Designing a minibinder against a YdhG-like protein

The target was a YdhG-like domain-containing protein from Anaerolineaceae, possibly a single domain of the full protein. Its binding site combined an exposed strand, a neighbouring helix and several loops rich in basic residues.

Target sequence: MTTLRGRYKQIFEQACETGYIVAREGTPLPVLNAFWHFCKANRMPYLRVTARRKYARIHFDTFPAGRYFSDTEQEALRAIGRKYLKHGKFYMFGRDGITLPAVPLADVPTVADELLRLAMERTNDR

Starting binder, 94 residues: MSEKEKVYSMLVYTSKGERGLEEIEAESYEDALNKMEKIIKEKGVERMLFLATDDKELYEKVKNVFKSSSKKEPFEDVQERAMDVIEEHYEEKE

In silico complex, binder last:
């Protein structure tokens, strides 16, 4: 009766623990919104992974953390993307983040950790 | 090795509410990236999609997404469609 709520609760709780949410086809918008609000409440960047069969889209957005990326940080974001995008270089970015469209599934945890570490380094430089 | 790469590249962007597409003549991925950075500074780019690829079919598919789009569509929706095209392209390659 409530198994779908239980699964979505687990997805949310894992995302809070790891610092990023993994979405698949059919993941309800309320689960994604809950993680967005968690990030905003904790002044964390929002990191979403949308997984397909072989590749994932990674969306990394600093807006919930309440500041823009500097030019140097934007260069670092692009360098991460360049290292892991194997089929051409494709970026969607601005001062609020970066989107990487075709990250191999095996590389996702590594890319997510690098992006999160960049955000932590930014915080520590204060 | 140090070899000349066949690179198809473009920068699609918004600046002050206007939309632009610039095809970039480049000898390598690094050359394309350097020219992209110059355009970003010159145009005061707010949001963008940059593509540099050796895959002409992919390049033309993505270019067509932007060329066939309506100026009434939010730029973000067109970008999303371009991302879908890229991802579908790579999911098909085996």
């Amino acid at each position: 009766m409530t198994t779908l709520r239980g699964r979505y609760k687990q997805i949310f709780e894992q995302a809070c623990e790891t610092g990023y949410i993994v979405a698949r086809e059919g993941t309800p918008l309320p689960v994604l919104n809950a993680f967005w609000h968690f990030c905003k409440a904790n002044r964390m960047p929002y990191l979403r992974v949308t997984a397909r069969r072989k590749y994932a889209r990674i969306h990394f957005d600093t807006f919930p953390a309440g500041r823009y990326f500097s030019d140097t940080e934007q260069e670092a974001l692009r360098a991460i993307g360049r290292k892991y995008l194997k089929h051409g270089k494709f970026y969607m970015f601005g001062r609020d983040g970066i989107t990487l469209p075709a990250v191999p599934l095996a590389d996702v945890p590594t890319v997510a950790d690098e992006l999160l570490r960049l955000a932590m380094e930014r915080t520590n430089d204060r | 090795m140090s070899e000349k790469e066949k690179v198809y590249s473009m920068l699609v962007y918004t600046s002050k509410g206007e939309r632009g597409l610039e095809e970039i003549e480049a000898e390598s991925y690094e050359d394309a990236l350097n020219k992209m950075e110059k355009i970003i500074k010159e145009k005061g780019v707010e949001r963008m999609l940059f593509l540099a690829t050796d895959d002409k079919e992919l390049y033309e598919k993505v270019k067509n997404v932007f060329k066939s789009s309506s100026k009434k569509e939010p730029f973000e929706d067109v970008q999303e469609r371009a991302m879908d095209v890229i991802e579908e392209h790579y999911e098909e390659k085996e």

The binder's third strand paired with the target strand running from Lys89 to Gly94. Its first helix lay near the target's Arg78 and Arg82, and its third helix ran past the target's Arg57 and Pro101 to the Arg52–Tyr55 loop. All structures and outcomes here were model predictions, untested by experiment. Each design was made from the incumbent, the best design so far, and compared with it.

The Glu80→Gln variant was predicted to bind far less tightly than the starting binder. Glu80, on the binder's third helix, had formed a salt bridge with the target's Arg57. Glutamine has a similar shape but no charge, so that pairing probably mattered, although the variant could not be placed reliably on the target.

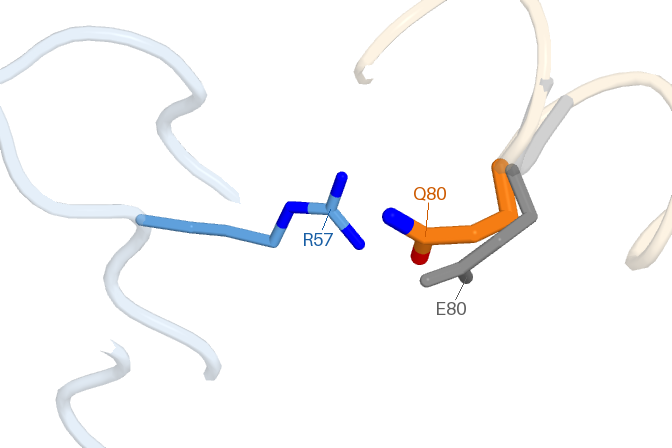
Glu80→Gln overlaid on the earlier pose near the target's Arg57, with the old side chain gray, the new one orange and target residues blue. Dashes in these pictures mark polar contacts in a single prediction; a bond that most other predictions lack is treated as absent in the text.

With Tyr90→Lys, the binder was expected to bind much less strongly. Further along the same helix, Tyr90 had rested against the target's Tyr55, His87 and Ala102 and hydrogen-bonded to the His87 backbone. No dependable pose emerged, but a positive charge plausibly suited neither these packing partners nor the basic loop nearby.

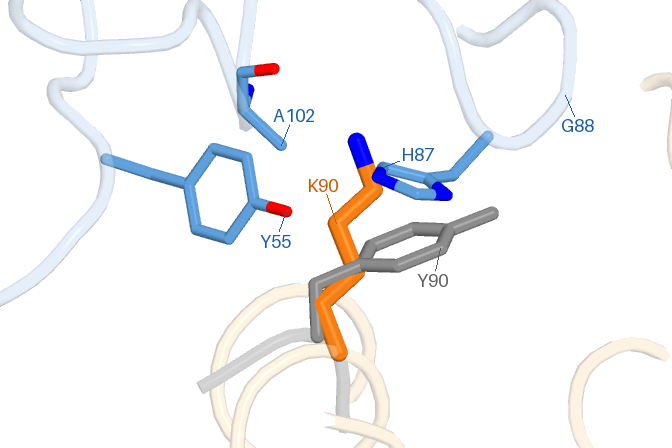
Tyr90→Lys overlaid on the earlier pose, near the target's Tyr55, His87 and Ala102.

Met83→Asp yielded a binder predicted to grip less firmly. From the third helix, Met83 had lain against the target's Arg57, Phe90, Thr99 and Pro101. Aspartate formed a salt bridge with Arg57 but gave up that packing, and the pose shifted. The new charge pair apparently could not repay the lost nonpolar contact.

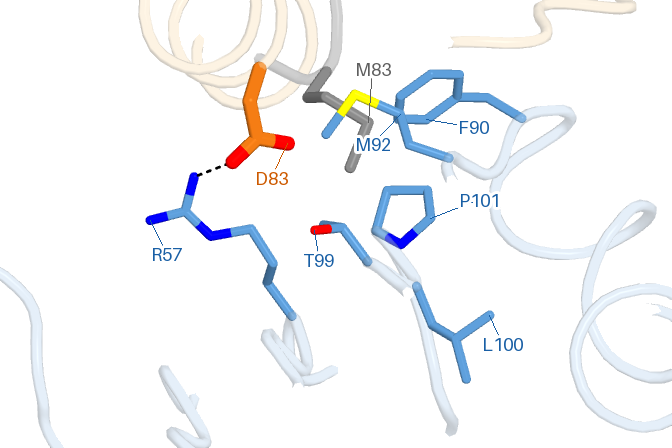
Met83→Asp beside the target's Arg57, Phe90, Thr99 and Pro101.

Met48→Gly strengthened predicted binding. On the binder's third strand, Met48 had leaned on the target's Phe93. Glycine instead made a backbone hydrogen bond with that residue, while the binder's Leu11 and Val45 closed in on its ring. Removing the side chain probably let the strands approach each other. This design became the incumbent.

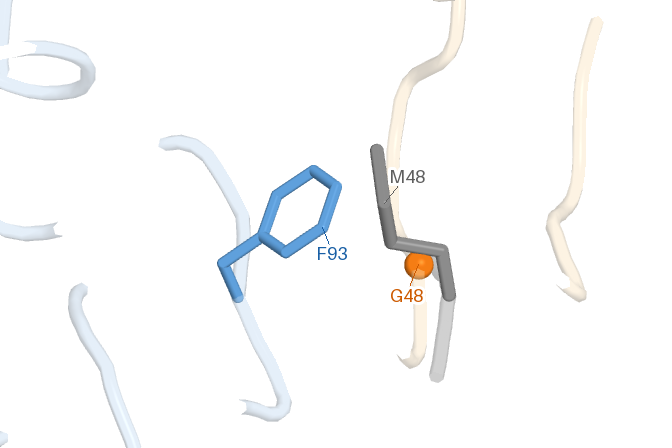
Met48→Gly beside the target's Phe93.

The Glu37→Asp + Met83→Ile variant was expected to bind less tightly than the new incumbent. On the binder's first helix, Asp37 kept the salt bridge to the target's Arg78, added one to Arg82 and escaped the like charge of Glu75. The branched Ile83 touched the target's Arg57 and Met92 but no longer reached Thr99 or Pro101. That loss was a plausible cause, though the replacements were not separated.

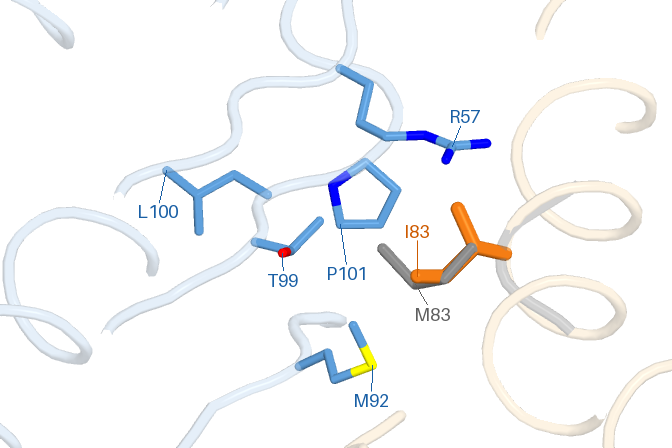
Met83→Ile among the target's Arg57, Met92, Thr99 and Pro101.

Given Tyr90→Phe, the binder was predicted to bind about as strongly, and the incumbent stayed. Without the hydroxyl, the hydrogen bond to the target's His87 backbone disappeared, but the ring still sat against the target's Tyr55, Phe90 and Ala102. The hydrogen bond therefore seemed dispensable.

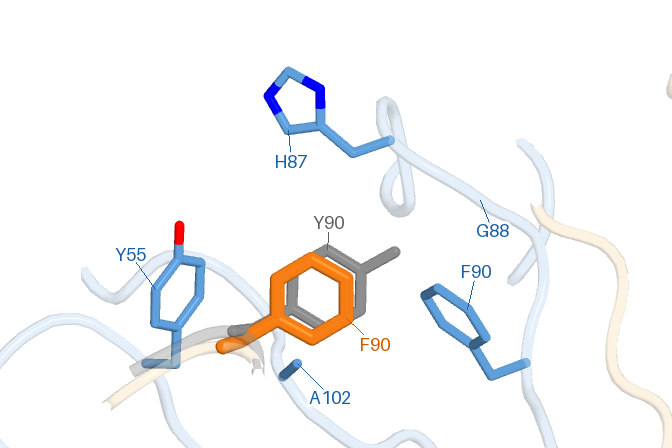
Tyr90→Phe among the target's Tyr55, His87, Phe90 and Ala102.

Glu91→Val produced a binder with a weaker predicted grip. Near the end of the binder's third helix, Glu91 had hydrogen-bonded to the backbone of the target's Lys54 and Tyr55 and made contact with Arg52 and Arg53. Valine, short and nonpolar, kept no lasting contact, which probably loosened the hold on this loop.

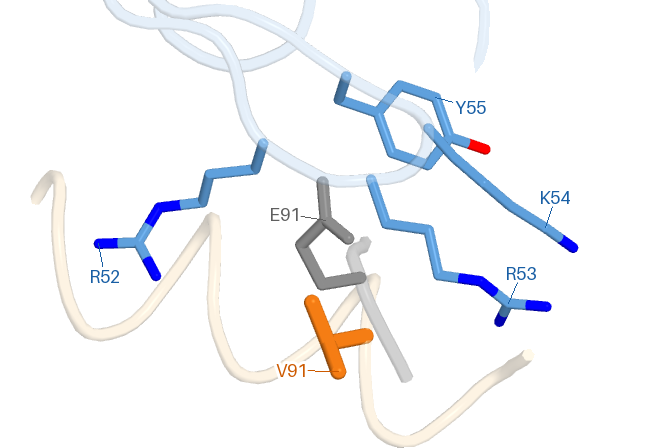
Glu91→Val facing the target's Arg52, Arg53, Lys54 and Tyr55.

Thr53→Trp weakened predicted binding. Thr53, on the binder's third strand, had made no consistent contact with the target. Tryptophan reached the target's Gly88 and Phe90, but the binder's Tyr90 lost touch with that phenylalanine, and its Glu91 with the target's Arg52. The bulky ring may have disturbed better contacts than it supplied.

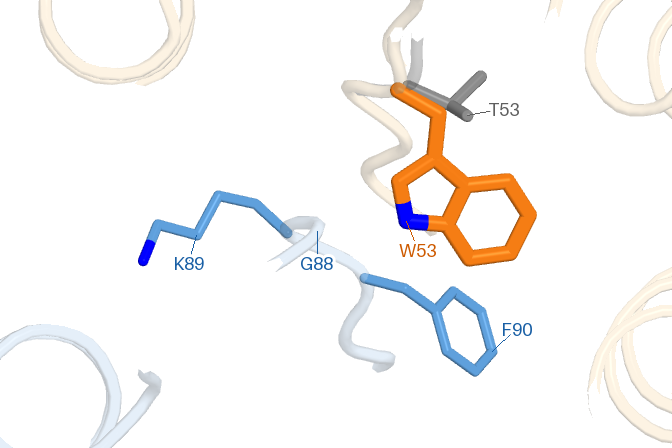
Thr53→Trp near the target's Gly88, Lys89 and Phe90, with the old binder overlaid on the new pose.

The Tyr90→Met variant was expected to bind about as well as the incumbent and was not kept. Methionine still met the target's Tyr55 and Ala102, while the binder's Leu49 and Met83 picked up contact with the target's Phe90. Taken with the phenylalanine and lysine results, this suggested that the position needed a sizeable uncharged side chain, aromatic or not.

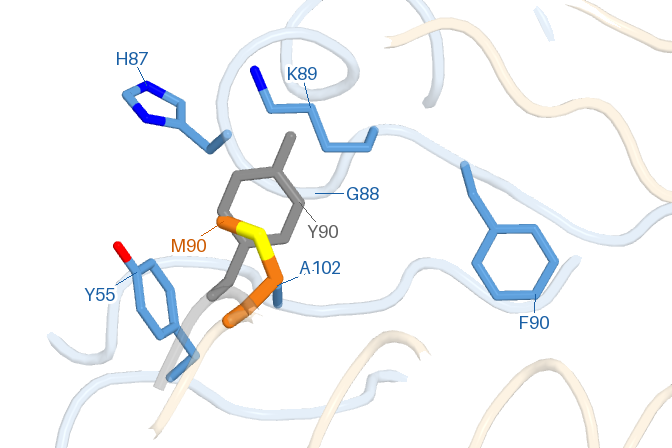
Tyr90→Met near the target's Tyr55, His87, Phe90 and Ala102.

With Phe50→Met + Glu92→Met, predicted binding was about as strong as before, so neither replacement was retained. On the binder's third strand, Met50 preserved the backbone hydrogen bond and packing with the target's Tyr91, trading contact with Lys89 for Phe93. Binder position 92 stayed clear of the target in both forms. Methionine seemed an adequate stand-in for the ring.

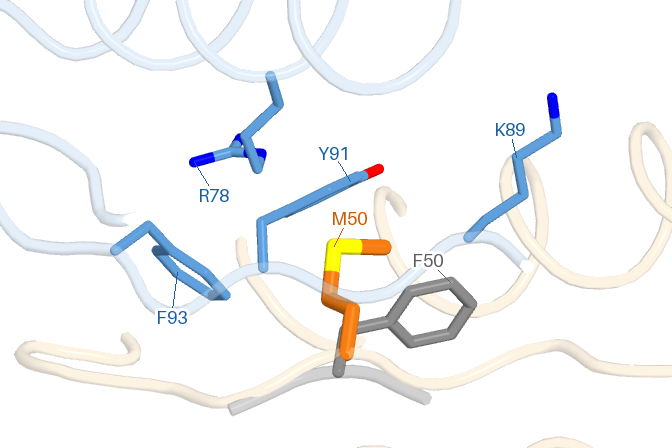
Phe50→Met beside the target's Lys89, Tyr91 and Phe93.

Leu51→Val yielded a binder predicted to grip more firmly. Both side chains reached from the third strand to the target's Phe90. Elsewhere, the binder's Leu33 gained contact with the target's Tyr91, and its Glu87 lost a salt bridge to the target's Arg52. These contacts did not clearly explain the gain, though a smaller residue may have eased the fit. The design became the incumbent, carrying Gly48 and Val51.

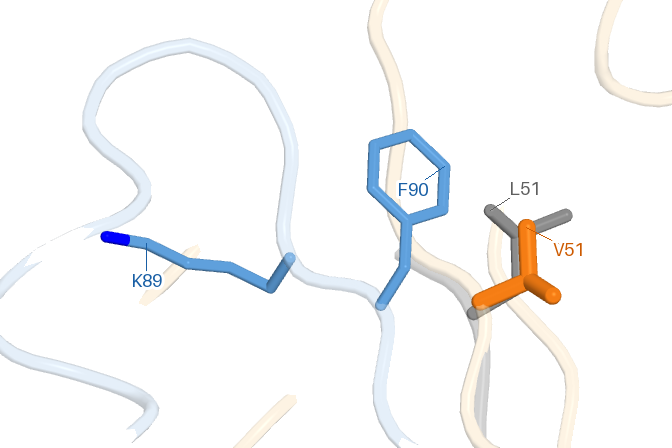
Leu51→Val beside the target's Lys89 and Phe90.

Leu33→Gln + Val45→Tyr left predicted binding essentially unchanged, and the incumbent stood. On the binder's first helix, Gln33 stayed against the target's Arg82 and exchanged packing on Lys89 and Tyr91 for a hydrogen bond to Tyr91. In a binder loop, Tyr45 lost valine's contact with the target's Phe93. The effects may have cancelled, or both may have been small.

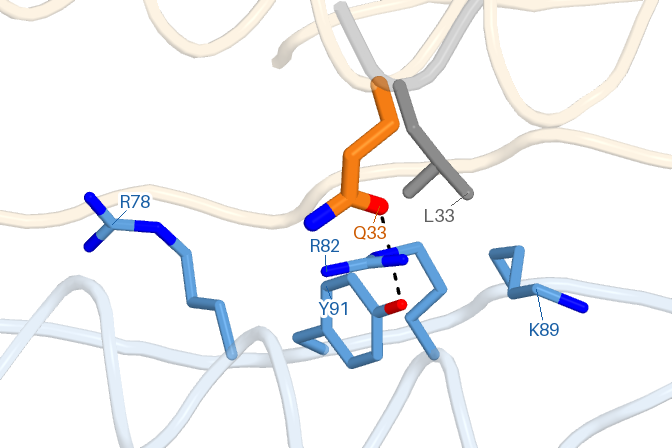
Leu33→Gln near the target's Arg82, Lys89 and Tyr91.

The Arg47→Lys variant was expected to bind about as tightly as the incumbent and was not adopted. Arg47, on the binder's third strand, had formed a salt bridge with the target's Asp96. Lysine kept the positive charge but only grazed the target's Phe93 and Gly94, so the bridge itself appeared unnecessary.

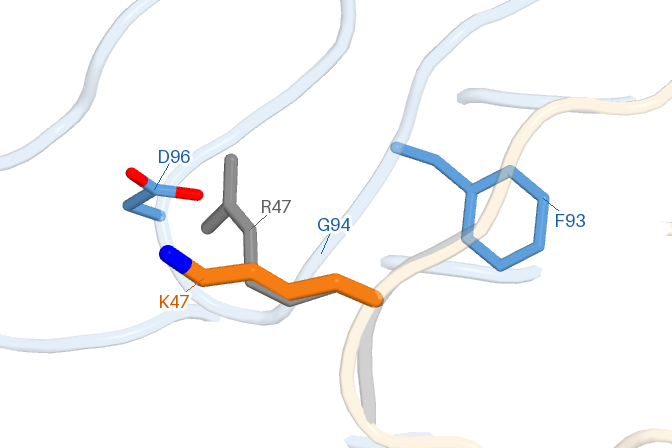
Arg47→Lys near the target's Phe93, Gly94 and Asp96.

Given Met83→Thr + Glu91→Tyr, the binder was predicted to bind less strongly. Thr83 touched only the target's Arg57, abandoning Met92, Thr99 and Pro101. Tyr91 on the binder met the target's Tyr55 but lost glutamate's hydrogen bonds to the loop backbone. Each position had already proved sensitive in the predictions, so either replacement could have been responsible.

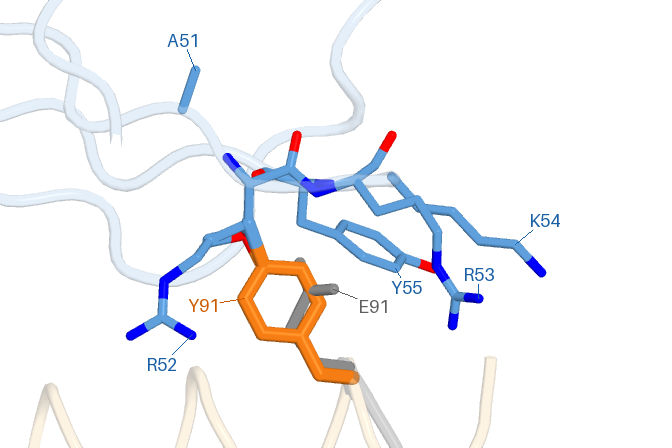
Glu91→Tyr facing the target's Arg52, Arg53, Lys54 and Tyr55.

Gly48→Ala + Val51→Leu produced a binder with a far weaker predicted grip. Ala48 kept the backbone hydrogen bond to the target's Phe93, but its methyl group now met that residue, and the binder's Leu11 and Val45 lost contact with it. Leu51, lying against the target's Lys89 and Phe90, undid the earlier gain. Added bulk along the paired strand was the likely problem, though each replacement's share was uncertain.

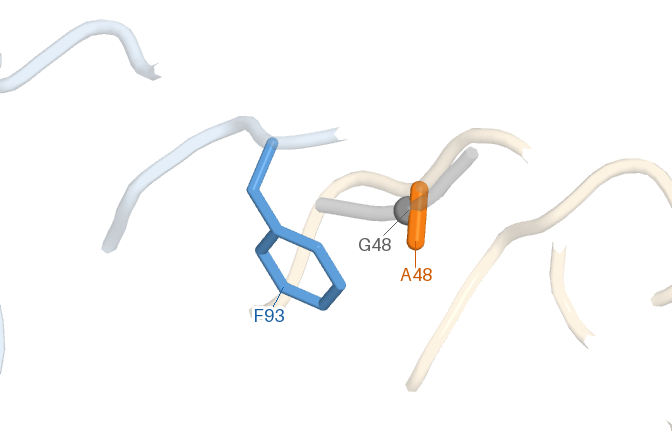
Gly48→Ala beside the target's Phe93.

Glu87→Asn + Lys93→Glu weakened predicted binding. On the binder's third helix, Asn87 gave up the salt bridge to the target's Arg57, instead touching Arg52 and hydrogen-bonding to the Pro101 backbone. In the binder's tail, Glu93 lost a backbone hydrogen bond to the target's Lys54 and merely brushed it. The missing salt bridge recalled Glu80→Gln, but could not be singled out.

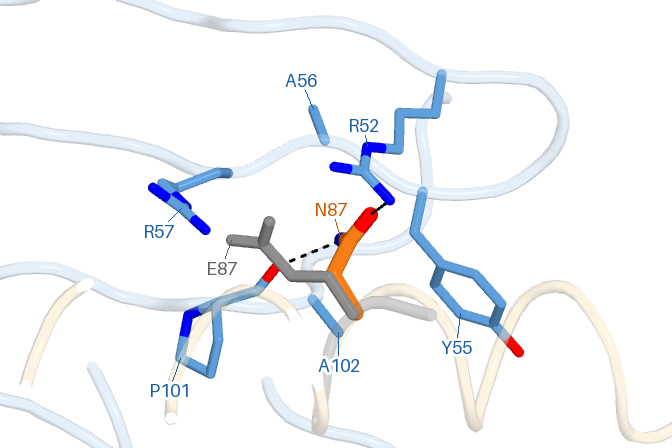
Glu87→Asn near the target's Arg52, Arg57 and Pro101.

The Leu33→His + Val51→Ala variant was expected to bind more tightly than the incumbent, and it took over. The binder's His33 lay against the target's Arg78, Arg82 and Tyr91 and hydrogen-bonded to Tyr91, while Ala51 still touched the target's Phe90. A flat, polar ring can suit arginine and tyrosine neighbours, and alanine continued the shrinking of position 51, but neither replacement could be credited alone.

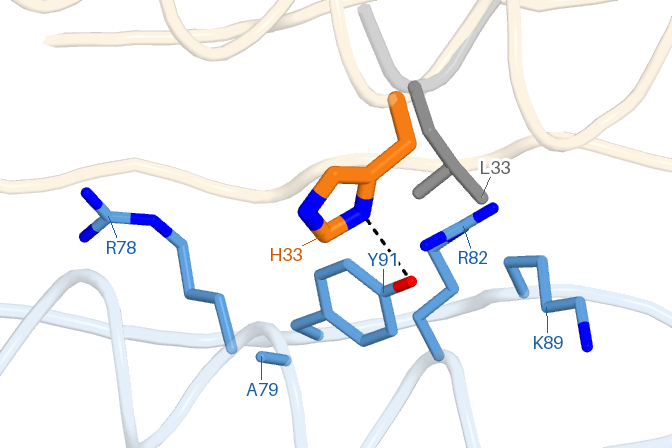
Leu33→His among the target's Arg78, Arg82 and Tyr91.

With Arg47→Leu, the binder was predicted to bind much less strongly. Leucine lost the salt bridge to the target's Asp96 and settled against Phe93 and Gly94. The binder's Leu11 also left the target's Phe93, and its Tyr29 left Gly88 and Lys89. Because lysine had been tolerated without the bridge, the likelier cause was the loss of positive charge or the intrusion of a branched, nonpolar side chain.

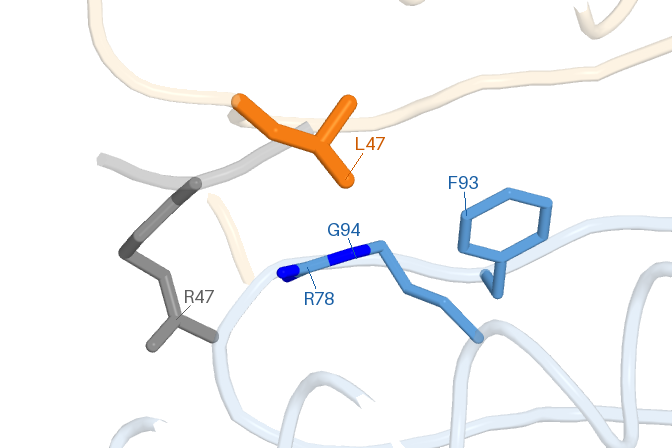
Arg47→Leu near the target's Phe93 and Gly94, with the old binder overlaid on the new pose.

The best design overall carried Leu33→His + Met48→Gly + Leu51→Ala. It was predicted to bind far better than the starting binder, with a confidently modelled interface.

Final binder: MSEKEKVYSMLVYTSKGERGLEEIEAESYEDAHNKMEKIIKEKGVERGLFAATDDKELYEKVKNVFKSSSKKEPFEDVQERAMDVIEEHYEEKE

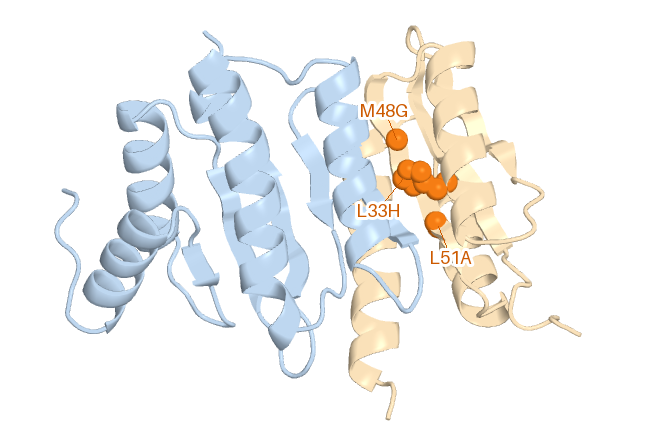
The final complex, with the target pale blue, the binder pale orange and the side chains changed from the start shown as orange spheres.

The predictions favored close backbone pairing between binder positions 48, 50 and 52 and the target's Phe93, Tyr91 and Lys89. Along that binder strand they preferred glycine at 48 and a small residue at 51, accepted phenylalanine or methionine at 50, and called for arginine or lysine at 47. On the first helix, His33 fitted among the target's arginines and Tyr91, although its benefit was seen only together with Ala51.

On the binder's third helix, the predictions favored glutamate at 80, and probably at 87, facing the target's Arg57, and glutamate at 91 to hold the backbone of the basic loop. Position 83 did best with methionine, long enough to reach the target's Thr99 and Pro101, while position 90 accepted tyrosine, phenylalanine or methionine. They disfavored neutralizing those glutamates, shortening the side chain at 83, placing lysine at 90 or leucine at 47, and crowding the paired strand at 48, 51 or 53.